Target, Mediator of RNA polymerase II transcription subunit 22 from Kluyveromyces lactis: MSNQVLLDKLDRTTETLSNTLIHLAKLSDIEFGGKDTEQPRSSSGLATVSSSGVQMSNNYTMQLIKGIQDLLVITRSIREKWVLSQLPENEELSMFESEETLENCRKLVQESMETLLNDMP

Starting minibinder, 64 residues: NKFLKRKVKIILLFLKILRKISRQFLENPKITPRAVERAFLEQGPPSPEVGEAFKLFFKFFKFN

Computed backbone of the complex, before any changes:
């Protein structure tokens, strides 16, 4: 699997997992007694929503499981490609920790943390 | 349920970390999971949720 195909699958899989998890969390917020609900007990729409909510929850759960399975395969492929790309040219362990590499890693972590903070309301 | 919302938040952060950092492993082979973990330990997380998400990421890669 080429790196671009692998990265495209990673992007799609993480986005799908994120969306699926968000939907499941929202369904959890609207369940009976799980959140502050003011709906009348006799509403036929409530019964219909509960049945639809169970179907949607089951569908999202199946999507979540599939997505996790795909993610494990993709991540394993990334590690395998990374290992293979290292062995032919940098057999020495000391090459893993060059000054340039450490600086790039520091910038990557810093930028990732800043991005994550912006996503946290 | 605040406990559930916190776990969901941590998992969402984990997915974002996985996407960003794993991409770098393929695009720049000199960047390694070990070097990223070292940088994370040096900087420290800006919040407990981000910290837990990074720890999950490192466990995920070590487990595979």
């Amino acid at each position: 699997m080429s790196n671009q195909v692998l990265l495209d699958k990673l992007d799609r899989t993480t986005e799908t997992l994120s969306n699926t998890l968000i939907h499941l969390a929202k369904l959890s917020d609207i369940e009976f007694g799980g959140k502050d609900t003011e709906q009348p007990r006799s509403s036929s729409g409530l019964a219909t929503v509960s049945s639809s909510g169970v179907q949607m929850s089951n569908n999202y759960t199946m999507q979540l499981i599939k997505g996790i399975q795909d993610l494990l395969v993709i991540t394993r492929s990334i590690r395998e490609k990374w290992v293979l790309s290292q062995l032919p040219e940098n057999e020495e362990l000391s090459m893993f920790e060059s000054e340039e590499t450490l600086e790039n890693c520091r910038k990557l972590v810093q930028e990732s943390m800043e991005t994550l903070l912006n996503d946290m309301p | 349920n605040k406990f559930l919302k916190r776990k969901v938040k941590i998992i969402l952060l984990f997915l974002k970390i996985l996407r960003k950092i794993s991409r770098q492993f393929l695009e720049n082979p000199k960047i390694t999971p070990r070097a990223v973990e070292r940088a994370f330990l040096e900087q420290g997380p800006p919040s407990p949720e981000v910290g837990e998400a990074f720890k999950l990421f490192f466990k995920f890669f070590k487990f595979n």

The site was largely helical and hydrophobic. Binder helix 1 lay against the target's N-terminal stretch, including Leu7 and Leu21, and also reached Leu108 and Leu116. The following loop met target Trp82, helix 2 ran along target Cys105 to Met113, and helix 3 touched both Met113 and the surface from Leu71 to Arg79. Target Asp11 and Arg106 were among the salt-bridge partners. All structures and binding effects were computational predictions, with no experimental measurement behind them.

The first design combined V8F, P45D, E49I and K62W. Binder Val8 had rested on target Leu21 and Ala25, while Pro45, Glu49 and Lys62 only grazed target Met113, Met120 and Arg79, respectively. The variant was predicted to be roughly affinity-neutral, so the starting binder remained the parent sequence. Phe8 added target Ile22 and Phe32, Ile49 settled on Met120 and Trp62 on Trp82, while Asp45 had no stable partner. Losses elsewhere, including the salt bridge from binder Arg19 to target Asp11, may have offset the extra packing.

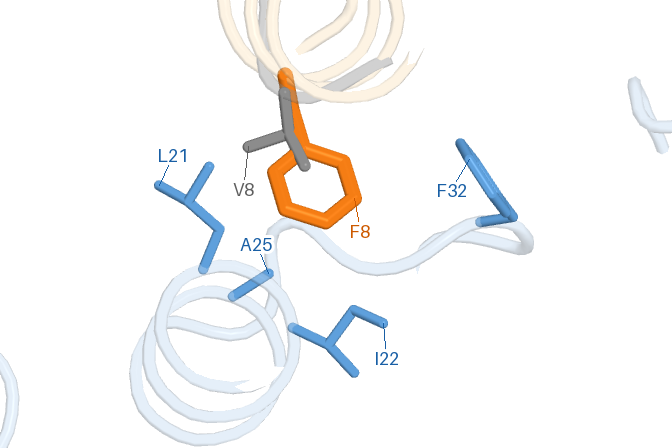
V8F with target Leu21, Ile22, Ala25 and Phe32, showing the old side chain in gray, the new one in orange and target residues in blue. Only one of the repeated predictions is pictured each time, with dashes for its possible hydrogen bonds; some don't hold up in repeat predictions, and the text doesn't count them.

The next design paired A35L, at a helix 2 contact with target Cys105, with K62E, on the fringe of target Arg79. With these mutations, the modelled complex was essentially no tighter or weaker, and neither was kept. Both new residues had the same partners as the old, suggesting that the larger side chain and reversed charge added little here.

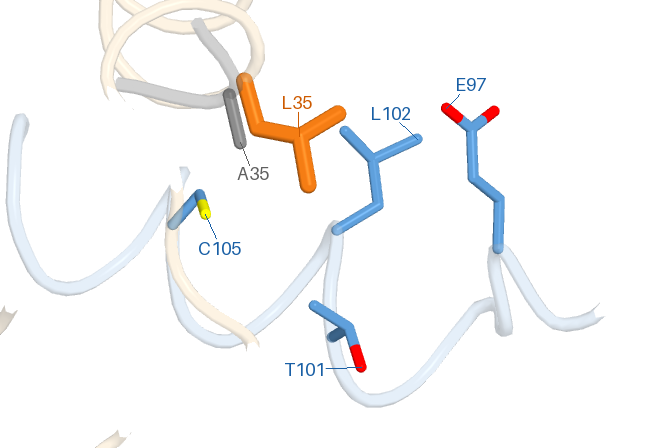
A35L with target Glu97, Thr101, Leu102 and Cys105.

A35L was then combined with F40Y, where binder Ala35 had touched target Cys105 and Phe40 had touched Met113. The computed effect on binding was about null, and the parent sequence stood. Tyr40 stayed on Met113, apparently accommodating its hydroxyl, while Leu35 merely brushed the surface around Cys105.

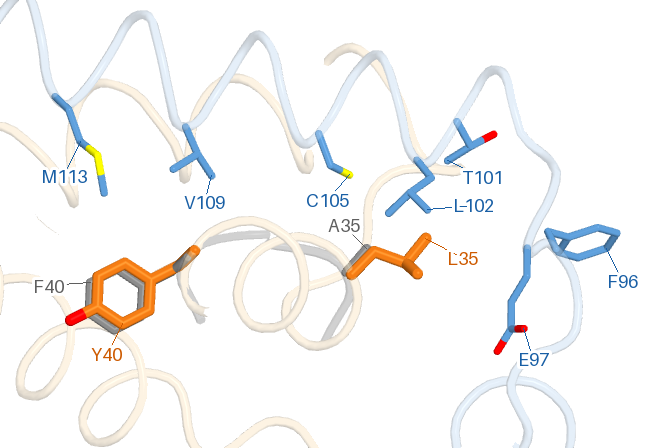
A35L and F40Y with target residues including Leu102, Cys105, Val109 and Met113.

L13M and P46K altered binder Leu13, which lay on target Leu116, and the loop residue Pro46, which lay on target Met113 and Leu117. Predicted binding improved, and this design became the parent sequence. Met13 reached target Met120 as well as Leu116, and Lys46 kept the proline's partners. Binder Leu12 also gained Met120, and binder Lys9 hydrogen-bonded to the backbone of Met120 and Pro121. Flexible methionine may have helped seat the target's C-terminal tail, although neither mutation was tested alone.

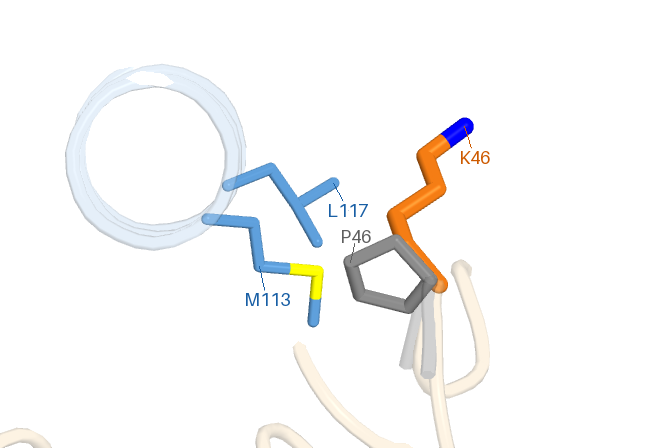
P46K with target Met113 and Leu117.

K7I and Q24E changed two helix 1 residues: Lys7 had no stable target contact, and Gln24 leaned on target Leu108. The variant was computed to be about neutral for affinity and was set aside. Ile7 remained unengaged and Glu24 retained Leu108, consistent with glutamate and glutamine offering similar shapes for packing.

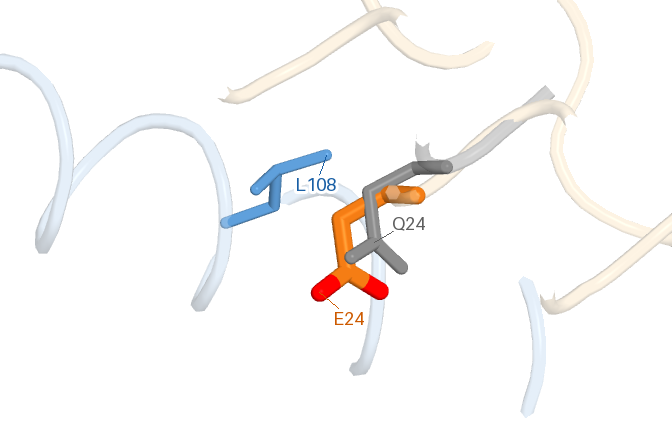
Q24E with target Leu108.

Another design carried K7E, K20R, Q24E and T32S. In the parent sequence, Lys7 was unengaged, Lys20 touched target Leu108 and Ser112, Gln24 touched Leu108, and Thr32 touched Trp82. The predicted complex was tighter, and all four mutations were carried forward. Ser32 kept Trp82 and added a hydrogen bond to target Glu97, Arg20 and Glu24 lay on Leu108, and Glu7 had no steady partner. The backbone of binder Pro29 also bonded to Trp82. A better-seated loop was a plausible cause, but no single mutation could be credited.

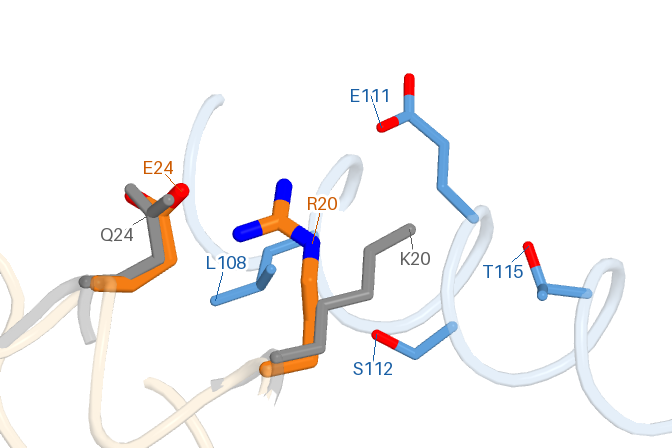
K20R and Q24E with target Leu108, Glu111, Ser112 and Thr115.

E52A and K62E followed in helix 3, where Glu52 had no lasting target contact and Lys62 made a backbone hydrogen bond to target Arg79. The predicted effect was negligible, leaving the parent sequence unchanged. Ala52 was likewise unengaged and Glu62 preserved the bond, which presumably depended little on side-chain charge.

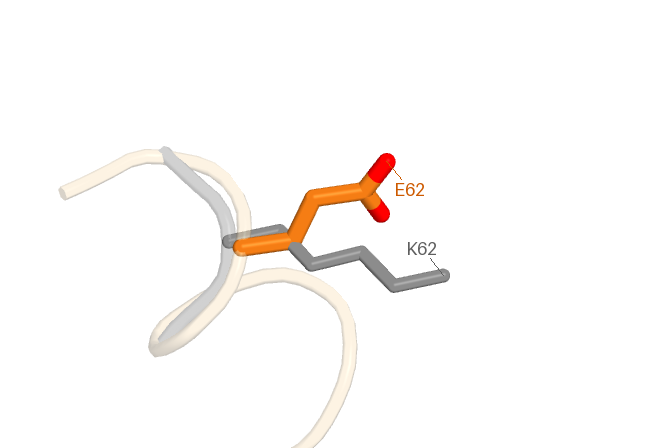
K62E, with no target residue near enough to be drawn.

K9M and F60E replaced binder Lys9, which bonded to the target's tail, and Phe60, which covered target Leu71, Leu72 and Thr75. Predicted binding deteriorated sharply, and the design was dropped. Met9 lost the hydrogen bonds and scarcely reached Met120. Glu60 formed a hydrogen bond to Thr75 and a salt bridge with target Arg79, but left the leucines. These polar gains probably could not repay the lost aromatic packing and hold on the tail, whose separate costs were unresolved.

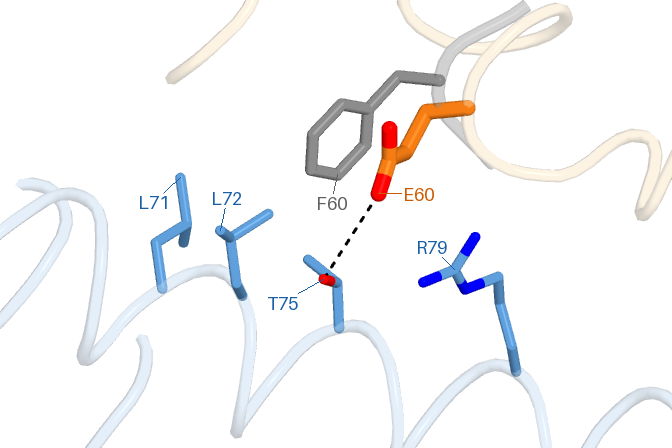
F60E with target Leu71, Leu72, Thr75 and Arg79.

M13E and K46M changed binder Met13, on target Leu116 and Met120, and Lys46, on target Met113 and Leu117. The variant was predicted to be strongly affinity-reducing and was not retained. Met46 kept the same partners, whereas Glu13 lost Met120 and binder Lys9 lost its bonds to the tail. A carboxylate beside hydrophobic residues seemed the likelier cause, although K46M could have contributed.

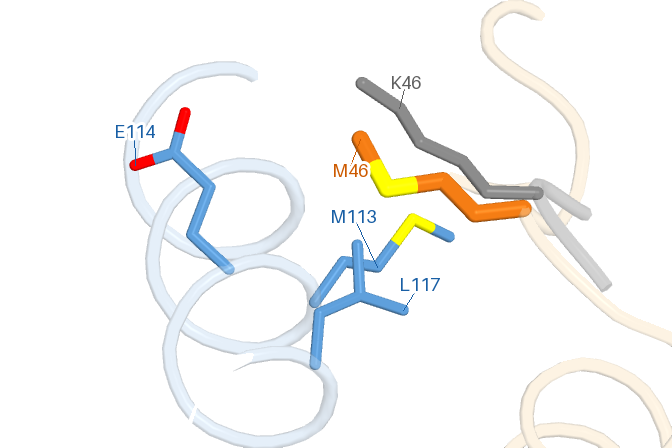
K46M with target Met113, Glu114 and Leu117.

A35L and K62E were next applied to the current parent sequence, in which Ala35 touched target Cys105 and Lys62 had its backbone bond to target Arg79. The modelled complex was tighter, and both mutations were adopted. Leu35 stayed on Cys105, Glu62 only skimmed Arg79, and binder Arg38 gained target Leu102. These small shifts did not clearly explain the gain. The same pair had been neutral in the starting binder, so its value appeared to depend on the intervening mutations.

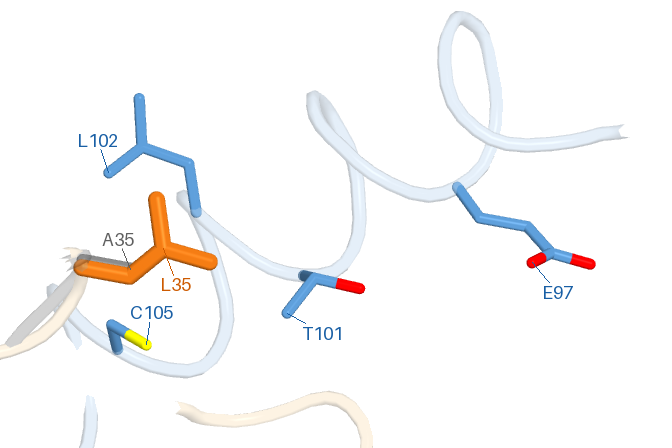
A35L with target Glu97, Thr101, Leu102 and Cys105.

R19K and R20I replaced adjacent binder arginines, the first salt-bridged to target Asp11 and the second resting on target Leu108. The computed effect was highly unfavorable, and the parent sequence was kept. Lys19 still touched Asp11 but formed no salt bridge, and Ile20 contacted target Thr115 instead of Leu108. Lysine may have lacked the reach and geometry of the guanidinium group, with the shift at position 20 possibly adding to the cost.

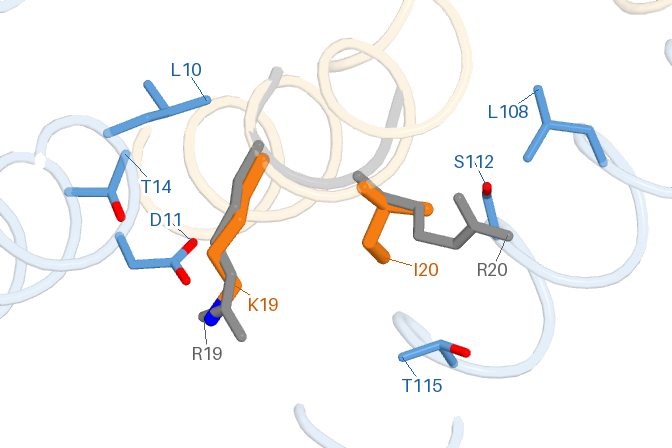
R19K and R20I with target residues including Asp11, Thr14, Leu108 and Thr115.

L26S and A39Q altered binder Leu26, nestled against target Asn3, Leu7 and Ile78, and Ala39, against target Cys105 and Arg106. Binding was predicted to deteriorate, and the pair was discarded. Ser26 retained only Leu7, while Gln39 added target Val109. A small polar residue probably could not span the two target helices as leucine had, though the glutamine's effect was not isolated.

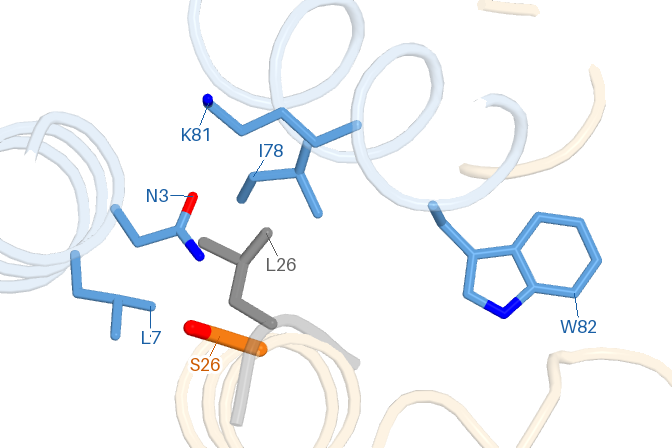
L26S with target Asn3, Leu7, Ile78, Lys81 and Trp82.

R20H, F25W, V36Q and Q43S were introduced together. Binder Arg20 had touched target Leu108, Phe25 had touched Trp82, and Val36 had loosely bordered Cys105, Leu108 and Val109. Binder Gln43 had bonded to the backbone of target Arg106 and lain against Val109 and Gln110. The variant greatly reduced predicted affinity and was rejected. His20, Trp25 and Gln36 all contacted the target, but Ser43 lost the hydrogen bond and most of its packing, probably because it was too short. Contacts with the target's tail also thinned, and the cause could not be assigned to one mutation.

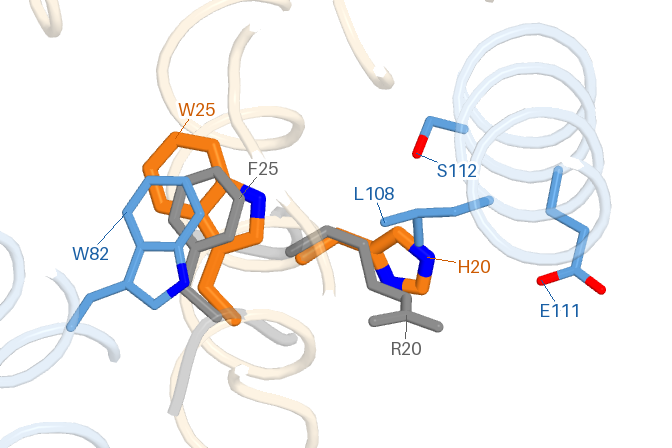
R20H and F25W with target Trp82, Leu108, Glu111 and Ser112.

M13L and R19K changed binder Met13, on target Leu116 and Met120, and Arg19, paired with target Asp11. With these mutations the predicted complex was weaker, and neither was kept. Leu13 held both partners, but binder Lys9 lost its bond to target Pro121, and Lys19 again made no salt bridge. This supported a preference for arginine at position 19, although R19K was never tested alone.

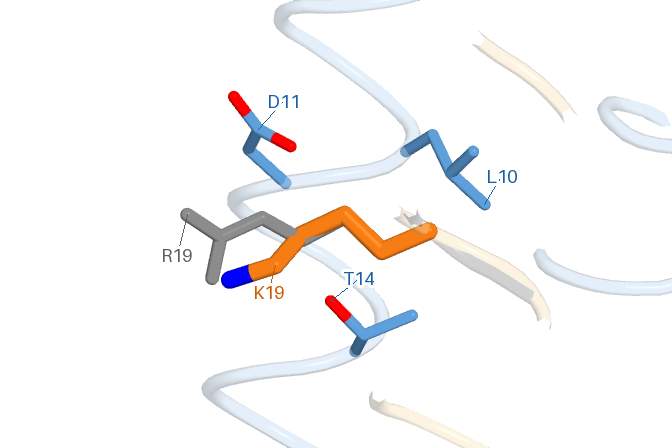
R19K with target Leu10, Asp11 and Thr14.

The best design carried K7E, L13M, K20R, Q24E, T32S, A35L, P46K and K62E. It was predicted to bind far better than the starting binder, and its interface was modelled with confidence.

Final sequence: NKFLKREVKIILMFLKILRRISREFLENPKISPRLVERAFLEQGPKSPEVGEAFKLFFKFFEFN

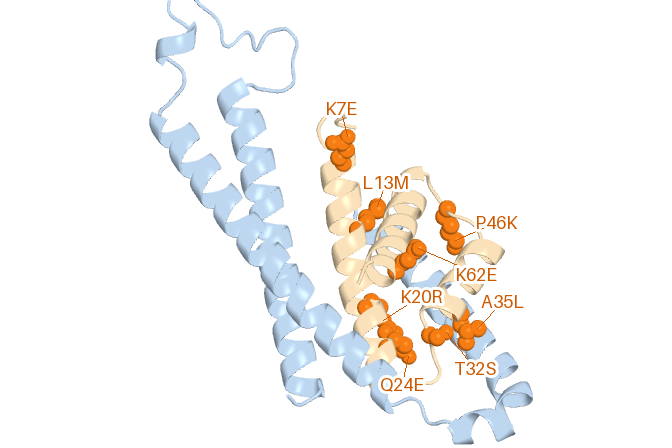
The whole final complex, with the target in pale blue, the binder in pale orange and side chains that differ from the start as orange spheres.

Overall, the predictions favored broad hydrophobic coverage of this target. Binder Leu12 and Met13 engaged target Met120, Met13 and Ile17 covered Leu116, and Leu26 spanned Leu7 and Ile78. Aromatic binder residues at 25, 40 and 60 met target Trp82, Met113 and Leu72, respectively. The favored polar contacts used long side chains: binder Lys9 to the backbone of the target's tail, Arg19 to target Asp11, and Gln43 to the backbone of target Arg106. Binder Arg20, Ser32, Leu35 and Lys46 were favored only as parts of combinations.

The predictions disfavored designs that put acidic residues at binder positions 13 or 60, shortened 26 or 43 to serine, or exchanged Arg19 for lysine, although each of these came with other mutations. Added contacts alone were a poor guide: extra hydrophobic bulk at 8, 49 and 62 brought no net predicted gain, and a salt bridge from binder Lys16 to target Asp119 appeared in several designs computed to be weaker. The favored binder held the target's tail and Trp82 while preserving its hydrophobic packing and the Asp11 salt bridge.